# Design review: a nanobody against a bacterial PBP-family phospholipid-binding protein

Target, a bacterial phospholipid-binding protein of the PBP family (possibly one domain of it): MSLTLLSGVFRHDHHIPAKYTCDGEDTSPPLEWAGIPRGTRSLALVCDDPDAPGGTFHHWAVWDLPPETTFLEEGFSSPGAPGRFPEGTNDFGRPAYGGPCPPGGHGTHHYRFRLLALDVDHLDLPADATVTQVEEAAGGHVLAETELVGHYEREG

Starting nanobody, numbered sequentially along the chain: QVKLEESGGGLVQAGGSLRLSCAASGRTFSNLFVGWFRQTPGKERELVAAILRSPRSPHYADSVKGRFTISRDNAKSTVYLQMNSLKPEDTAVYYCAADGGSSFEEYWGPGTQVTVSS

Structure prediction before any mutation:
């Protein structure tokens, strides 16, 4: 079974409900996965938007997930509720999930949730690490990666 | 250790229905990712349907949503795939699979052939 990332609230290449965006509760969506390869020592999860006007916008990073972790529940990361695992500073400036919030009238943005299976049990990162720093630290350690893409747009 | 066995495959005319069963022995499905996959010759296995763990809900591939229904009977340690409105492109070997995550082990049944004639 190849590494597979799913959500109970949106399918790959489909609309993300407003609950998980700046137009709703801005809470993290439920995510779960299967097919973690042998040799995995930890997992990292990242979310970004390559369609943002200023270049890729980083929404979320979680790292040092134990390899036995198979899902993150809805609201694992919410405003004012720190997560159980390290979370990176997103491009909104918070160490948490920040949901889709594209400019009004900019059309459909693609939000990439990426799960990385890593061959190390720990990334040596500061508590205020950015999403980009998480990705750079994971580089060279990735045994497998999978992607779940959600869509969102806001009216102008 | 989990052993999976599929049944219910066969030949059916387009527009018809089949119900696949996946029986588990060794332990229940309660803590496992459980899904149905299919494979046509020369292609990789594709996920058709799964029962998610959090929240517990069915998940379907776009190609089968609205036609197929996955369900589970925990008392019988069995997962079902009800396949309605079958099309020739649904012809494949169907596999039941489970993944516990914590063991890094995946379990597959031997597969059951479904053939949909026009």
């Amino acid at each position: 079974m190849s590494l597979t990332l799913l959500s109970g609230v949106f399918r790959h290449d489909h609309h993300i409900p407003a609950k998980y965006t700046c137009d709703g509760e801005d809470t993290s969506p439920p995510l779960e996965w299967a097919g973690i390869p042998r040799g995995t020592r930890s997992l990292a999860l990242v979310c970004d938007d390559p369609d943002a006007p200023g270049g890729t916008f980083h929404h979320w990073a979680v790292w040092d997930l134990p390899p036995e972790t198979t899902f993150l529940e809805e609201g694992f990361s919410s405003p004012g509720a720190p997560g159980r695992f390290p979370e990176g500073t997103n491009d909104f400036g918070r160490p948490a999930y920040g949901g889709p919030c594209p400019p009004g009238g900019h059309g459909t943005h693609h939000y990439r949730f990426r799960l990385l299976a890593l061959d190390v049990d720990h990334l040596d990162l500061p508590a205020d690490a950015t999403v980009t720093q998480v990705e750079e630290a994971a580089g060279g350690h990735v045994l497998a990666e999978t992607e779940l893409v959600g869509h969102y747009e806001r009216e102008g | 250790q989990v052993k999976l066995e599929e049944s219910g495959g066969g030949l059916v005319q387009a527009g018809g229905s089949l119900r696949l069963s996946c029986a588990a022995s060794g332990r229940t499905f309660s803590n496992l990712f459980v899904g149905w996959f299919r494979q046509t010759p020369g292609k990789e296995r594709e996920l058709v349907a799964a029962i998610l763990r959090s929240p517990r809900s069915p998940h379907y591939a776009d190609s089968v949503k609205g036609r197929f229904t996955i369900s589970r009977d925990n008392a019988k340690s069995t997962v079902y795939l009800q396949m309605n409105s079958l099309k020739p492109e649904d012809t494949a070997v169907y596999y039941c699979a489970a993944d516990g995550g914590s063991s890094f082990e995946e379990y597959w049944g031997p597969g059951t052939q479904v053939t949909v004639s026009s």

All structures and outcomes described here come from model predictions, and none from experiment.

## Serine 54 to arginine, phenylalanine 104 to aspartate

In the nanobody's CDR2, Ser54 makes a backbone hydrogen bond to the target's Glu32 and rests on its Phe71. In CDR3, Phe104 lies against the target's Ile36, Thr40 and Pro67.

Predicted affinity increases, and this mutant becomes the parent for further changes. Arg54 keeps both contacts, Asp104 finds no stable partner, and the binder's Ser103 now meets the target's Arg38. Charge may help, with arginine near an acidic target residue and aspartate near a basic one, but neither forms a salt bridge and their contributions cannot be separated.

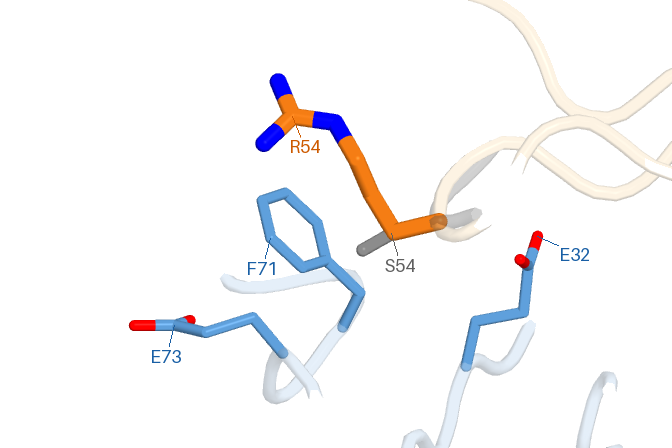
Serine 54 to arginine beside the target's Glu32, Phe71 and Glu73, with the old side chain gray, the new one orange and target residues blue. In every panel, a dashed line is a polar contact in that particular model; the text goes by what most predictions agree on, which may be fewer bonds.

## Leucine 52 to arginine, arginine 54 to serine

Leu52, in CDR2, sits against the target's Leu6 and Glu32, while Arg54 contacts its Glu32 and Phe71.

The mutant ranks far worse, and no reliable binding pose emerges. Since the starting design docks with Ser54, suspicion falls on the charge placed beside the target's Leu6, though that change is not isolated.

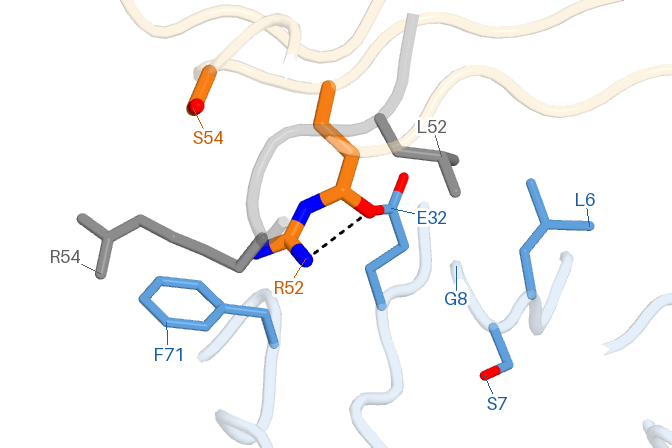
Leucine 52 to arginine and arginine 54 to serine, with the target's Leu6, Glu32 and Phe71.

## Leucine 52 to asparagine

Only Leu52 changes, again at its contact with the target's Leu6 and Glu32.

This is predicted to diminish binding sharply, and the model cannot place the nanobody with confidence. Asparagine is close to leucine in size but polar, which suggests that the site needs a hydrophobic surface.

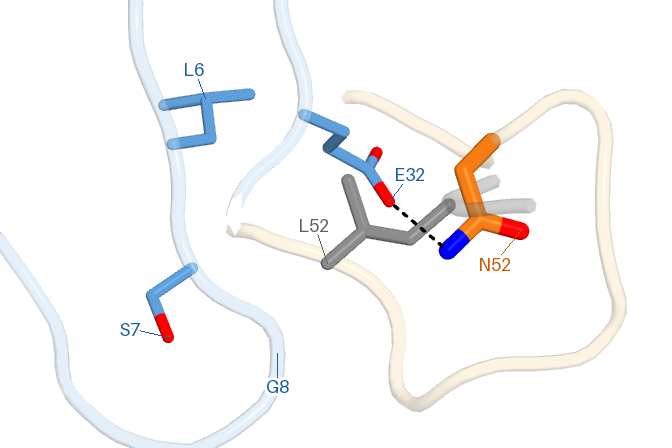
Leucine 52 to asparagine near the target's Leu6, Ser7, Gly8 and Glu32.

## Proline 55 to aspartate, serine 103 to arginine

The binder's Pro55 leans on the target's Pro30, and its Ser103 on the target's Arg38.

The pair ranks worse than the parent. Asp55 lands near the target's negative Glu32, and Arg103 only grazes its Arg38 and Pro67. Each change brings like charges together, so repulsion is plausible at either site.

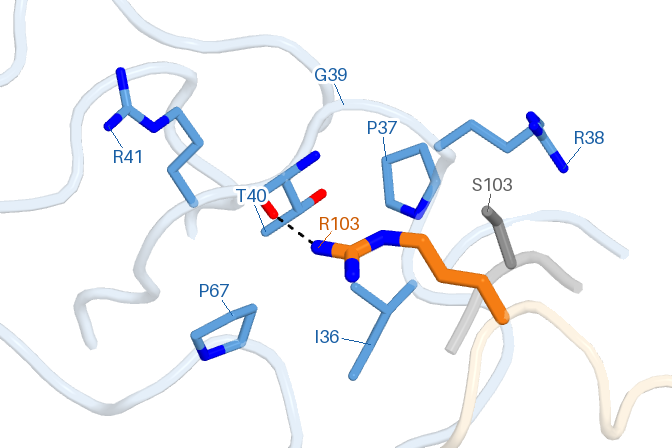
Serine 103 to arginine beside the target loop from Ile36 to Arg41, and Pro67.

## Glutamate 106 to threonine

Glu106, in CDR3, touches the target's Met1 and hydrogen-bonds to its backbone.

The change is predicted to boost binding and is carried forward. Thr106 preserves both interactions. The binder's Ser102 gains contact with the target's Ile36 and Pro67, including a hydrogen bond to the Pro67 backbone, while Ser103 leaves the target's Arg38. A compact, neutral side chain may suit the methionine better and let the loop resettle.

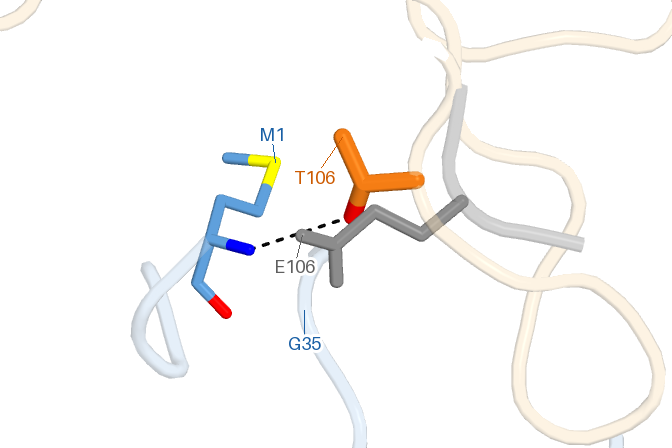
Glutamate 106 to threonine next to the target's Met1 and Gly35.

## Leucine 52 to valine, serine 102 to tyrosine, threonine 106 to serine

In the parent, Leu52 covers the target's Leu6 and Glu32, Ser102 engages its Ile36 and Pro67, and Thr106 holds its Met1.

Predicted affinity decreases steeply. Val52 keeps the old partners and adds the target's Gly8, but Tyr102 trades its partners for the target's Glu68, and Ser106 hardly reaches Met1. The weakened CDR3 contacts could explain the loss, although valine is not cleared.

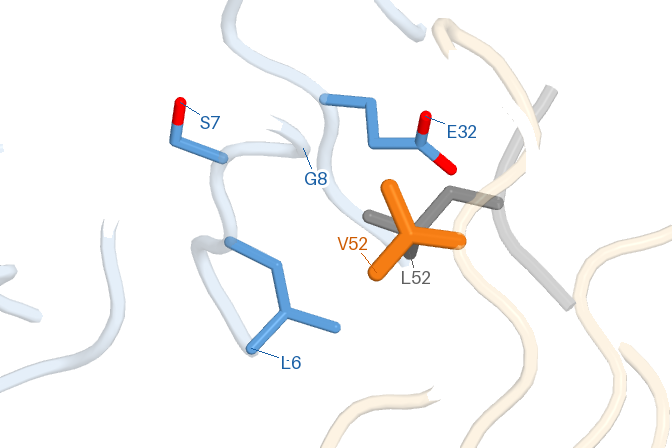
Leucine 52 to valine among the target's Leu6, Ser7, Gly8 and Glu32.

## Histidine 59 to arginine, serine 102 to methionine

His59, in CDR2, touches the target's Leu6 and Arg11. Ser102 contacts the target's Ile36 and hydrogen-bonds to its Pro67 backbone.

Together the changes are predicted to be highly damaging. Arg59 gains hydrogen bonds to the target backbone at Ser7 and Gly8, but leaves Leu6 and lies against the positive Arg11. Met102 adds the target's Glu68 yet loses the hydrogen bond. The binder's Pro55 contact and Thr106 hydrogen bond also disappear, so the new interactions apparently cost more than they return.

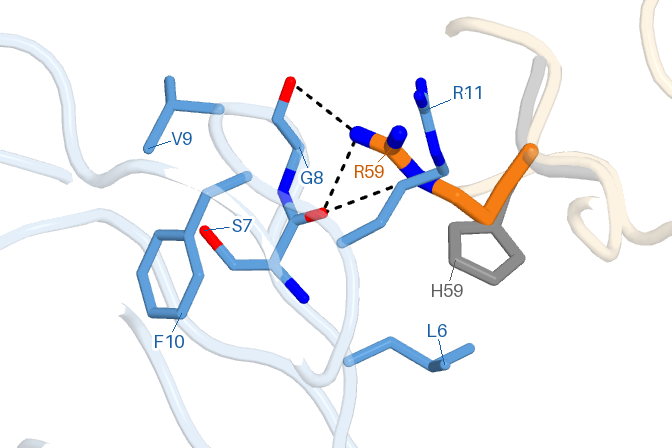
Histidine 59 to arginine along the target segment from Leu6 to Arg11.

## Arginine 53 to threonine, arginine 54 to asparagine, aspartate 99 to tryptophan

Both CDR2 arginines make backbone hydrogen bonds with the target's Glu32. Arg53 also forms a salt bridge to it and bonds to the target's Trp33 backbone. Asp99, in CDR3, rests on the target's Met1 and Ala34.

This mutant ranks far below the parent and yields no trustworthy pose. Losing the positive charge near the target's Glu32 is one possible cause, and crowding by tryptophan is another.

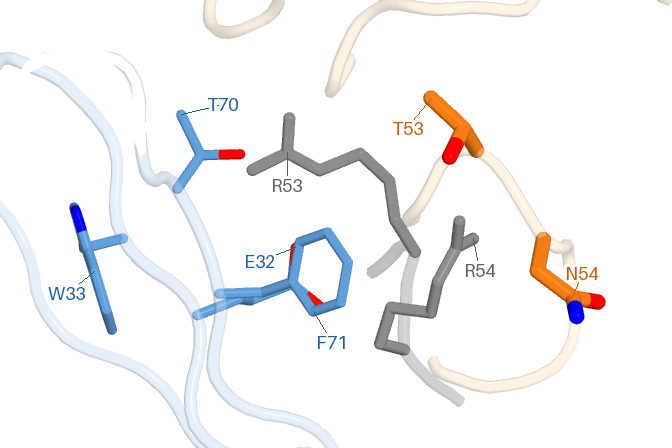
Arginine 53 to threonine and arginine 54 to asparagine, laid onto the parent's pose by the target's Glu32, Trp33, Thr70 and Phe71.

## Leucine 52 to arginine, arginine 53 to glycine, serine 57 to glutamate

Leu52 meets the target's Leu6 and Glu32, Arg53 pairs with its Glu32 and Trp33, and Ser57 brushes its Gly8.

A large decrease in affinity is predicted. Arg52 takes over the salt bridge and the bond to the target's Trp33, but abandons Leu6. Gly53 makes no lasting contact, Glu57 stays marginal, and Arg54 loses its backbone bond. Moving the charge by one position seemingly cannot replace the original fit.

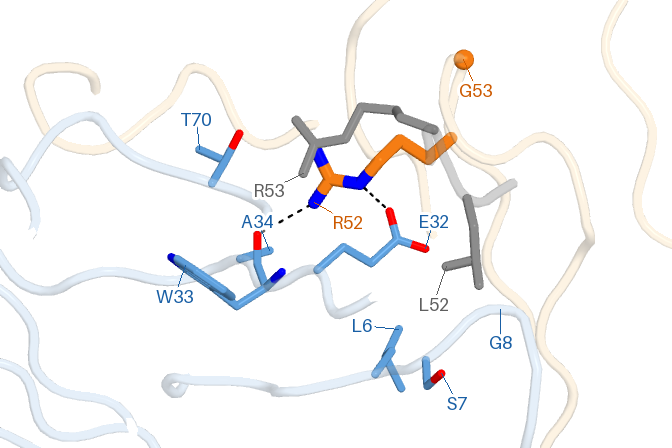
Leucine 52 to arginine and arginine 53 to glycine, with the target's Leu6, Glu32 and Trp33.

## Phenylalanine 33 to leucine, leucine 52 to serine, proline 55 to threonine

Phe33, in CDR1, lies on the target's Met1 and Ala34. Leu52 contacts its Leu6 and Glu32, and Pro55 its Pro30.

The combination is predicted to diminish binding greatly, leaving the pose uncertain. Three nonpolar contacts are made smaller or more polar at once, so the blame cannot be divided.

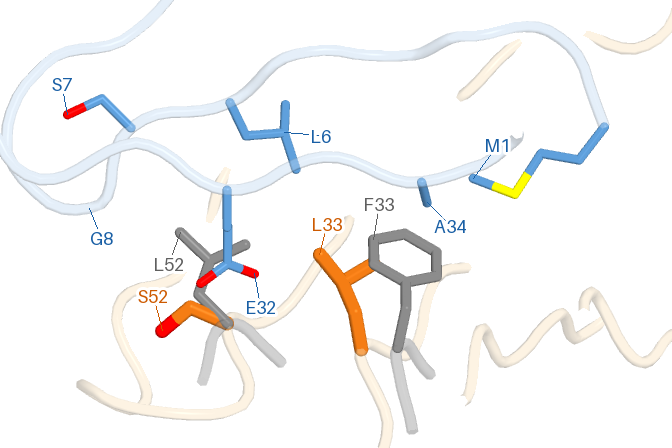
Phenylalanine 33 to leucine and leucine 52 to serine, near the target's Met1, Leu6, Glu32 and Ala34.

## Phenylalanine 33 to asparagine, leucine 52 to tyrosine, arginine 53 to threonine

These residues span the target's Met1 and Ala34 (Phe33), Leu6 (Leu52) and Glu32 (Leu52 and Arg53).

The mutant ranks much worse, with no dependable pose to inspect. Lost aromatic packing, added bulk and the missing salt bridge could each contribute.

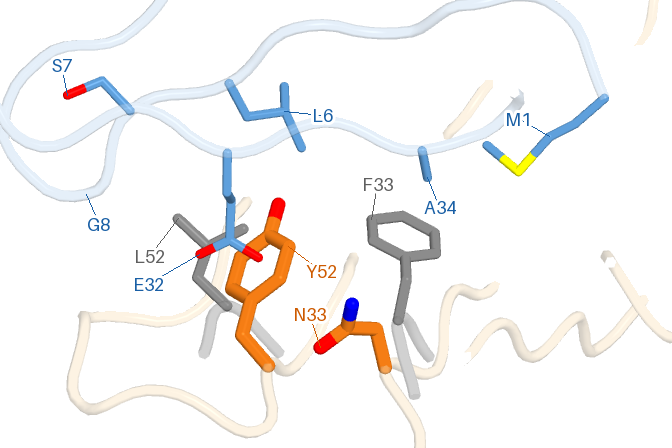
Phenylalanine 33 to asparagine and leucine 52 to tyrosine, laid onto the parent's pose by the target's Met1, Leu6, Glu32 and Ala34.

## Leucine 52 to asparagine, with threonine at 106

The same single change is now made in the Thr106 parent, where Leu52 still touches the target's Leu6 and Glu32.

Again it is predicted to be severely damaging. This time a pose forms, and Asn52 retains both neighbors. Contacts shift elsewhere: Asp104 gains a salt bridge to the target's Arg38, while His59 and Ser102 lose interactions. Touching the same residues is probably not enough when a polar amide replaces hydrocarbon.

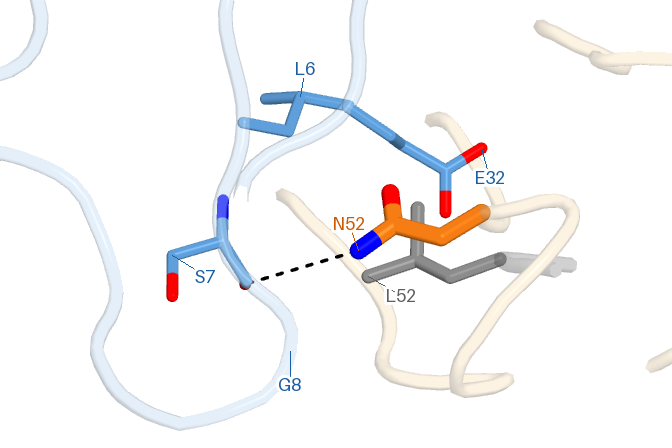
Leucine 52 to asparagine, shown with the target's Leu6, Ser7, Gly8 and Glu32.

## Serine 57 to threonine, proline 58 to threonine, serine 103 to proline

Ser57 only skims the target's Gly8, and neither Pro58 nor Ser103 has a consistent target contact.

The set is predicted to be advantageous and becomes the new parent. The threonines remain peripheral, but Pro103 settles on the target's Ile36, Thr40 and Pro67, the patch once covered by Phe104. Asp104 now touches the target's Arg38 and forms a backbone-to-backbone hydrogen bond with its Ile36. In exchange, Ser102 loses its Ile36 contact and Pro67 bond, and Arg53 its Trp33 bond. Proline may both fill the patch and stiffen CDR3, though it is not tested alone.

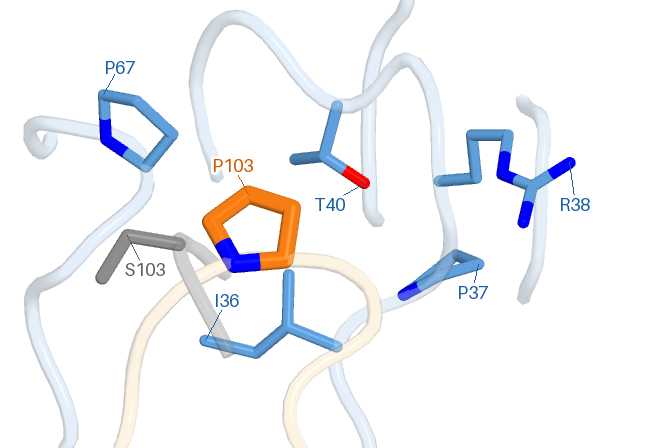
Serine 103 to proline by the target's Ile36, Thr40 and Pro67, with the old binder laid onto the new pose.

## Phenylalanine 33 to leucine

Phe33 bridges the target's Met1 and Ala34.

Predicted affinity falls sharply with this one change. Leu33 keeps the target's Ala34 and touches Glu32, but loses Met1. Hydrophobicity alone seems insufficient, as the ring's reach and flat face likely matter against methionine.

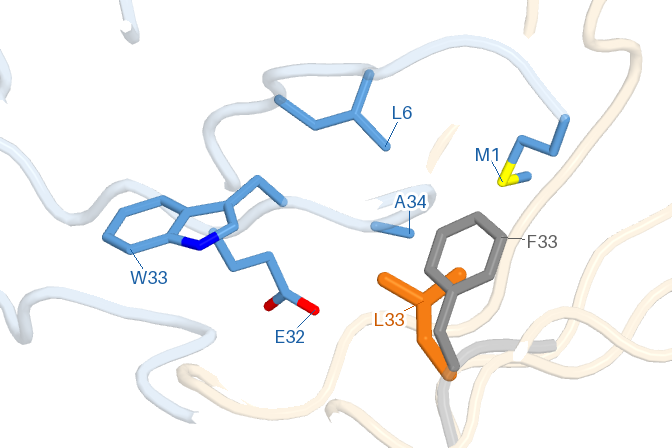
Phenylalanine 33 to leucine among the target's Met1, Leu6, Glu32, Trp33 and Ala34.

## Threonine 106 to serine

Thr106 rests against the target's Met1.

Serine ranks worse. It scarcely contacts the methionine, and Pro103 slides off its patch onto the target's Pro37 and Arg38. Threonine's methyl group probably provides packing that helps position CDR3.

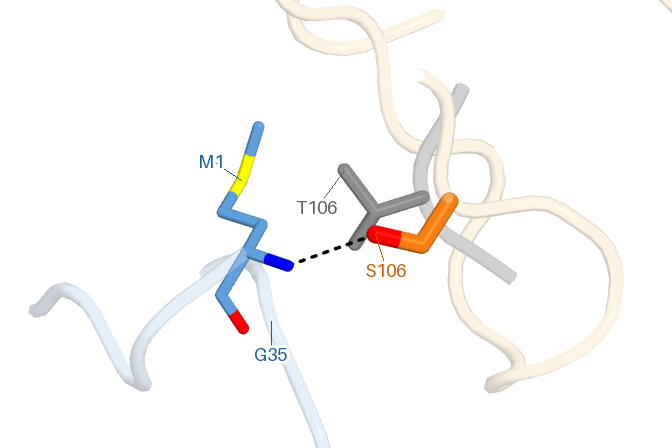
Threonine 106 to serine beside the target's Met1 and Gly35.

## Phenylalanine 33 to leucine, leucine 52 to phenylalanine

Phe33 contacts the target's Met1 and Ala34, and Leu52 its Leu6 and Glu32.

The swap is predicted to diminish binding heavily. Leu33 retains only Ala34. Phe52 keeps leucine's partners, but the binder's Leu47 loses the target's Leu6 and Arg54 loses its backbone bond, perhaps through crowding. Leu33 is already costly alone, so Phe52 can only be said not to rescue it.

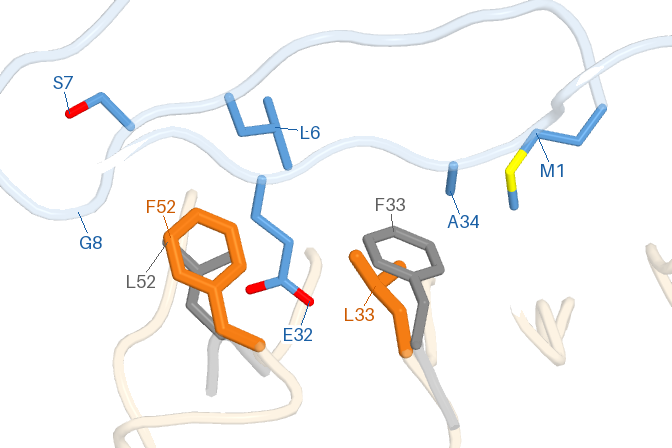
Phenylalanine 33 to leucine and leucine 52 to phenylalanine, with the target's Met1, Leu6, Glu32 and Ala34.

## The resulting design and what the target favors

The best design carries Arg54, Thr57, Thr58, Pro103, Asp104 and Thr106. It ranks far better than the start, with a confidently predicted interface.

Its sequence is: QVKLEESGGGLVQAGGSLRLSCAASGRTFSNLFVGWFRQTPGKERELVAAILRRPRTTHYADSVKGRFTISRDNAKSTVYLQMNSLKPEDTAVYYCAADGGSPDETYWGPGTQVTVSS

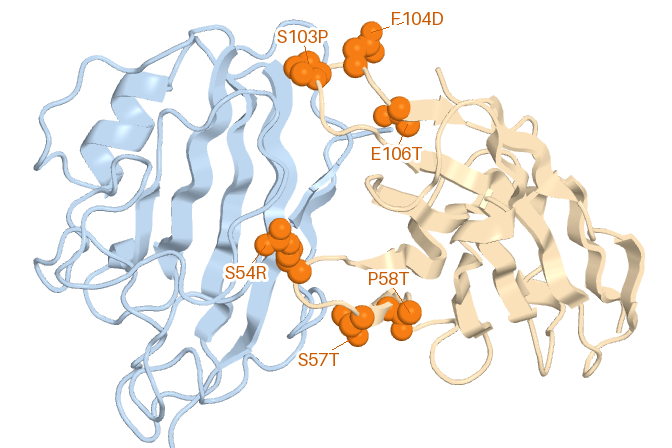
The final complex, with the target pale blue, the binder pale orange and the changed side chains as orange spheres.

The predictions favor a nonpolar grip on the target's Met1 and Leu6. Single changes support phenylalanine over leucine at binder position 33, leucine over asparagine at 52, and threonine over glutamate or serine at 106. Framework residues Phe37, Trp108 and Leu47 complete that grip.

With less direct evidence, they favor Arg53 and Arg54 around the target's Glu32, Pro55 on its Pro30, and His59 between its Leu6 and Arg11, where the binder's Asp62 forms a salt bridge. In CDR3, they favor a compact nonpolar residue such as Pro103 on the target's Ile36, Thr40 and Pro67, followed by Asp104, which forms a salt bridge with the target's Arg38 in the final model.

They disfavor shrinking the side chains that cover the target's Met1, replacing the binder's Leu52 or Arg53, and adding like charges beside the target's Glu32, Arg11 or Arg38.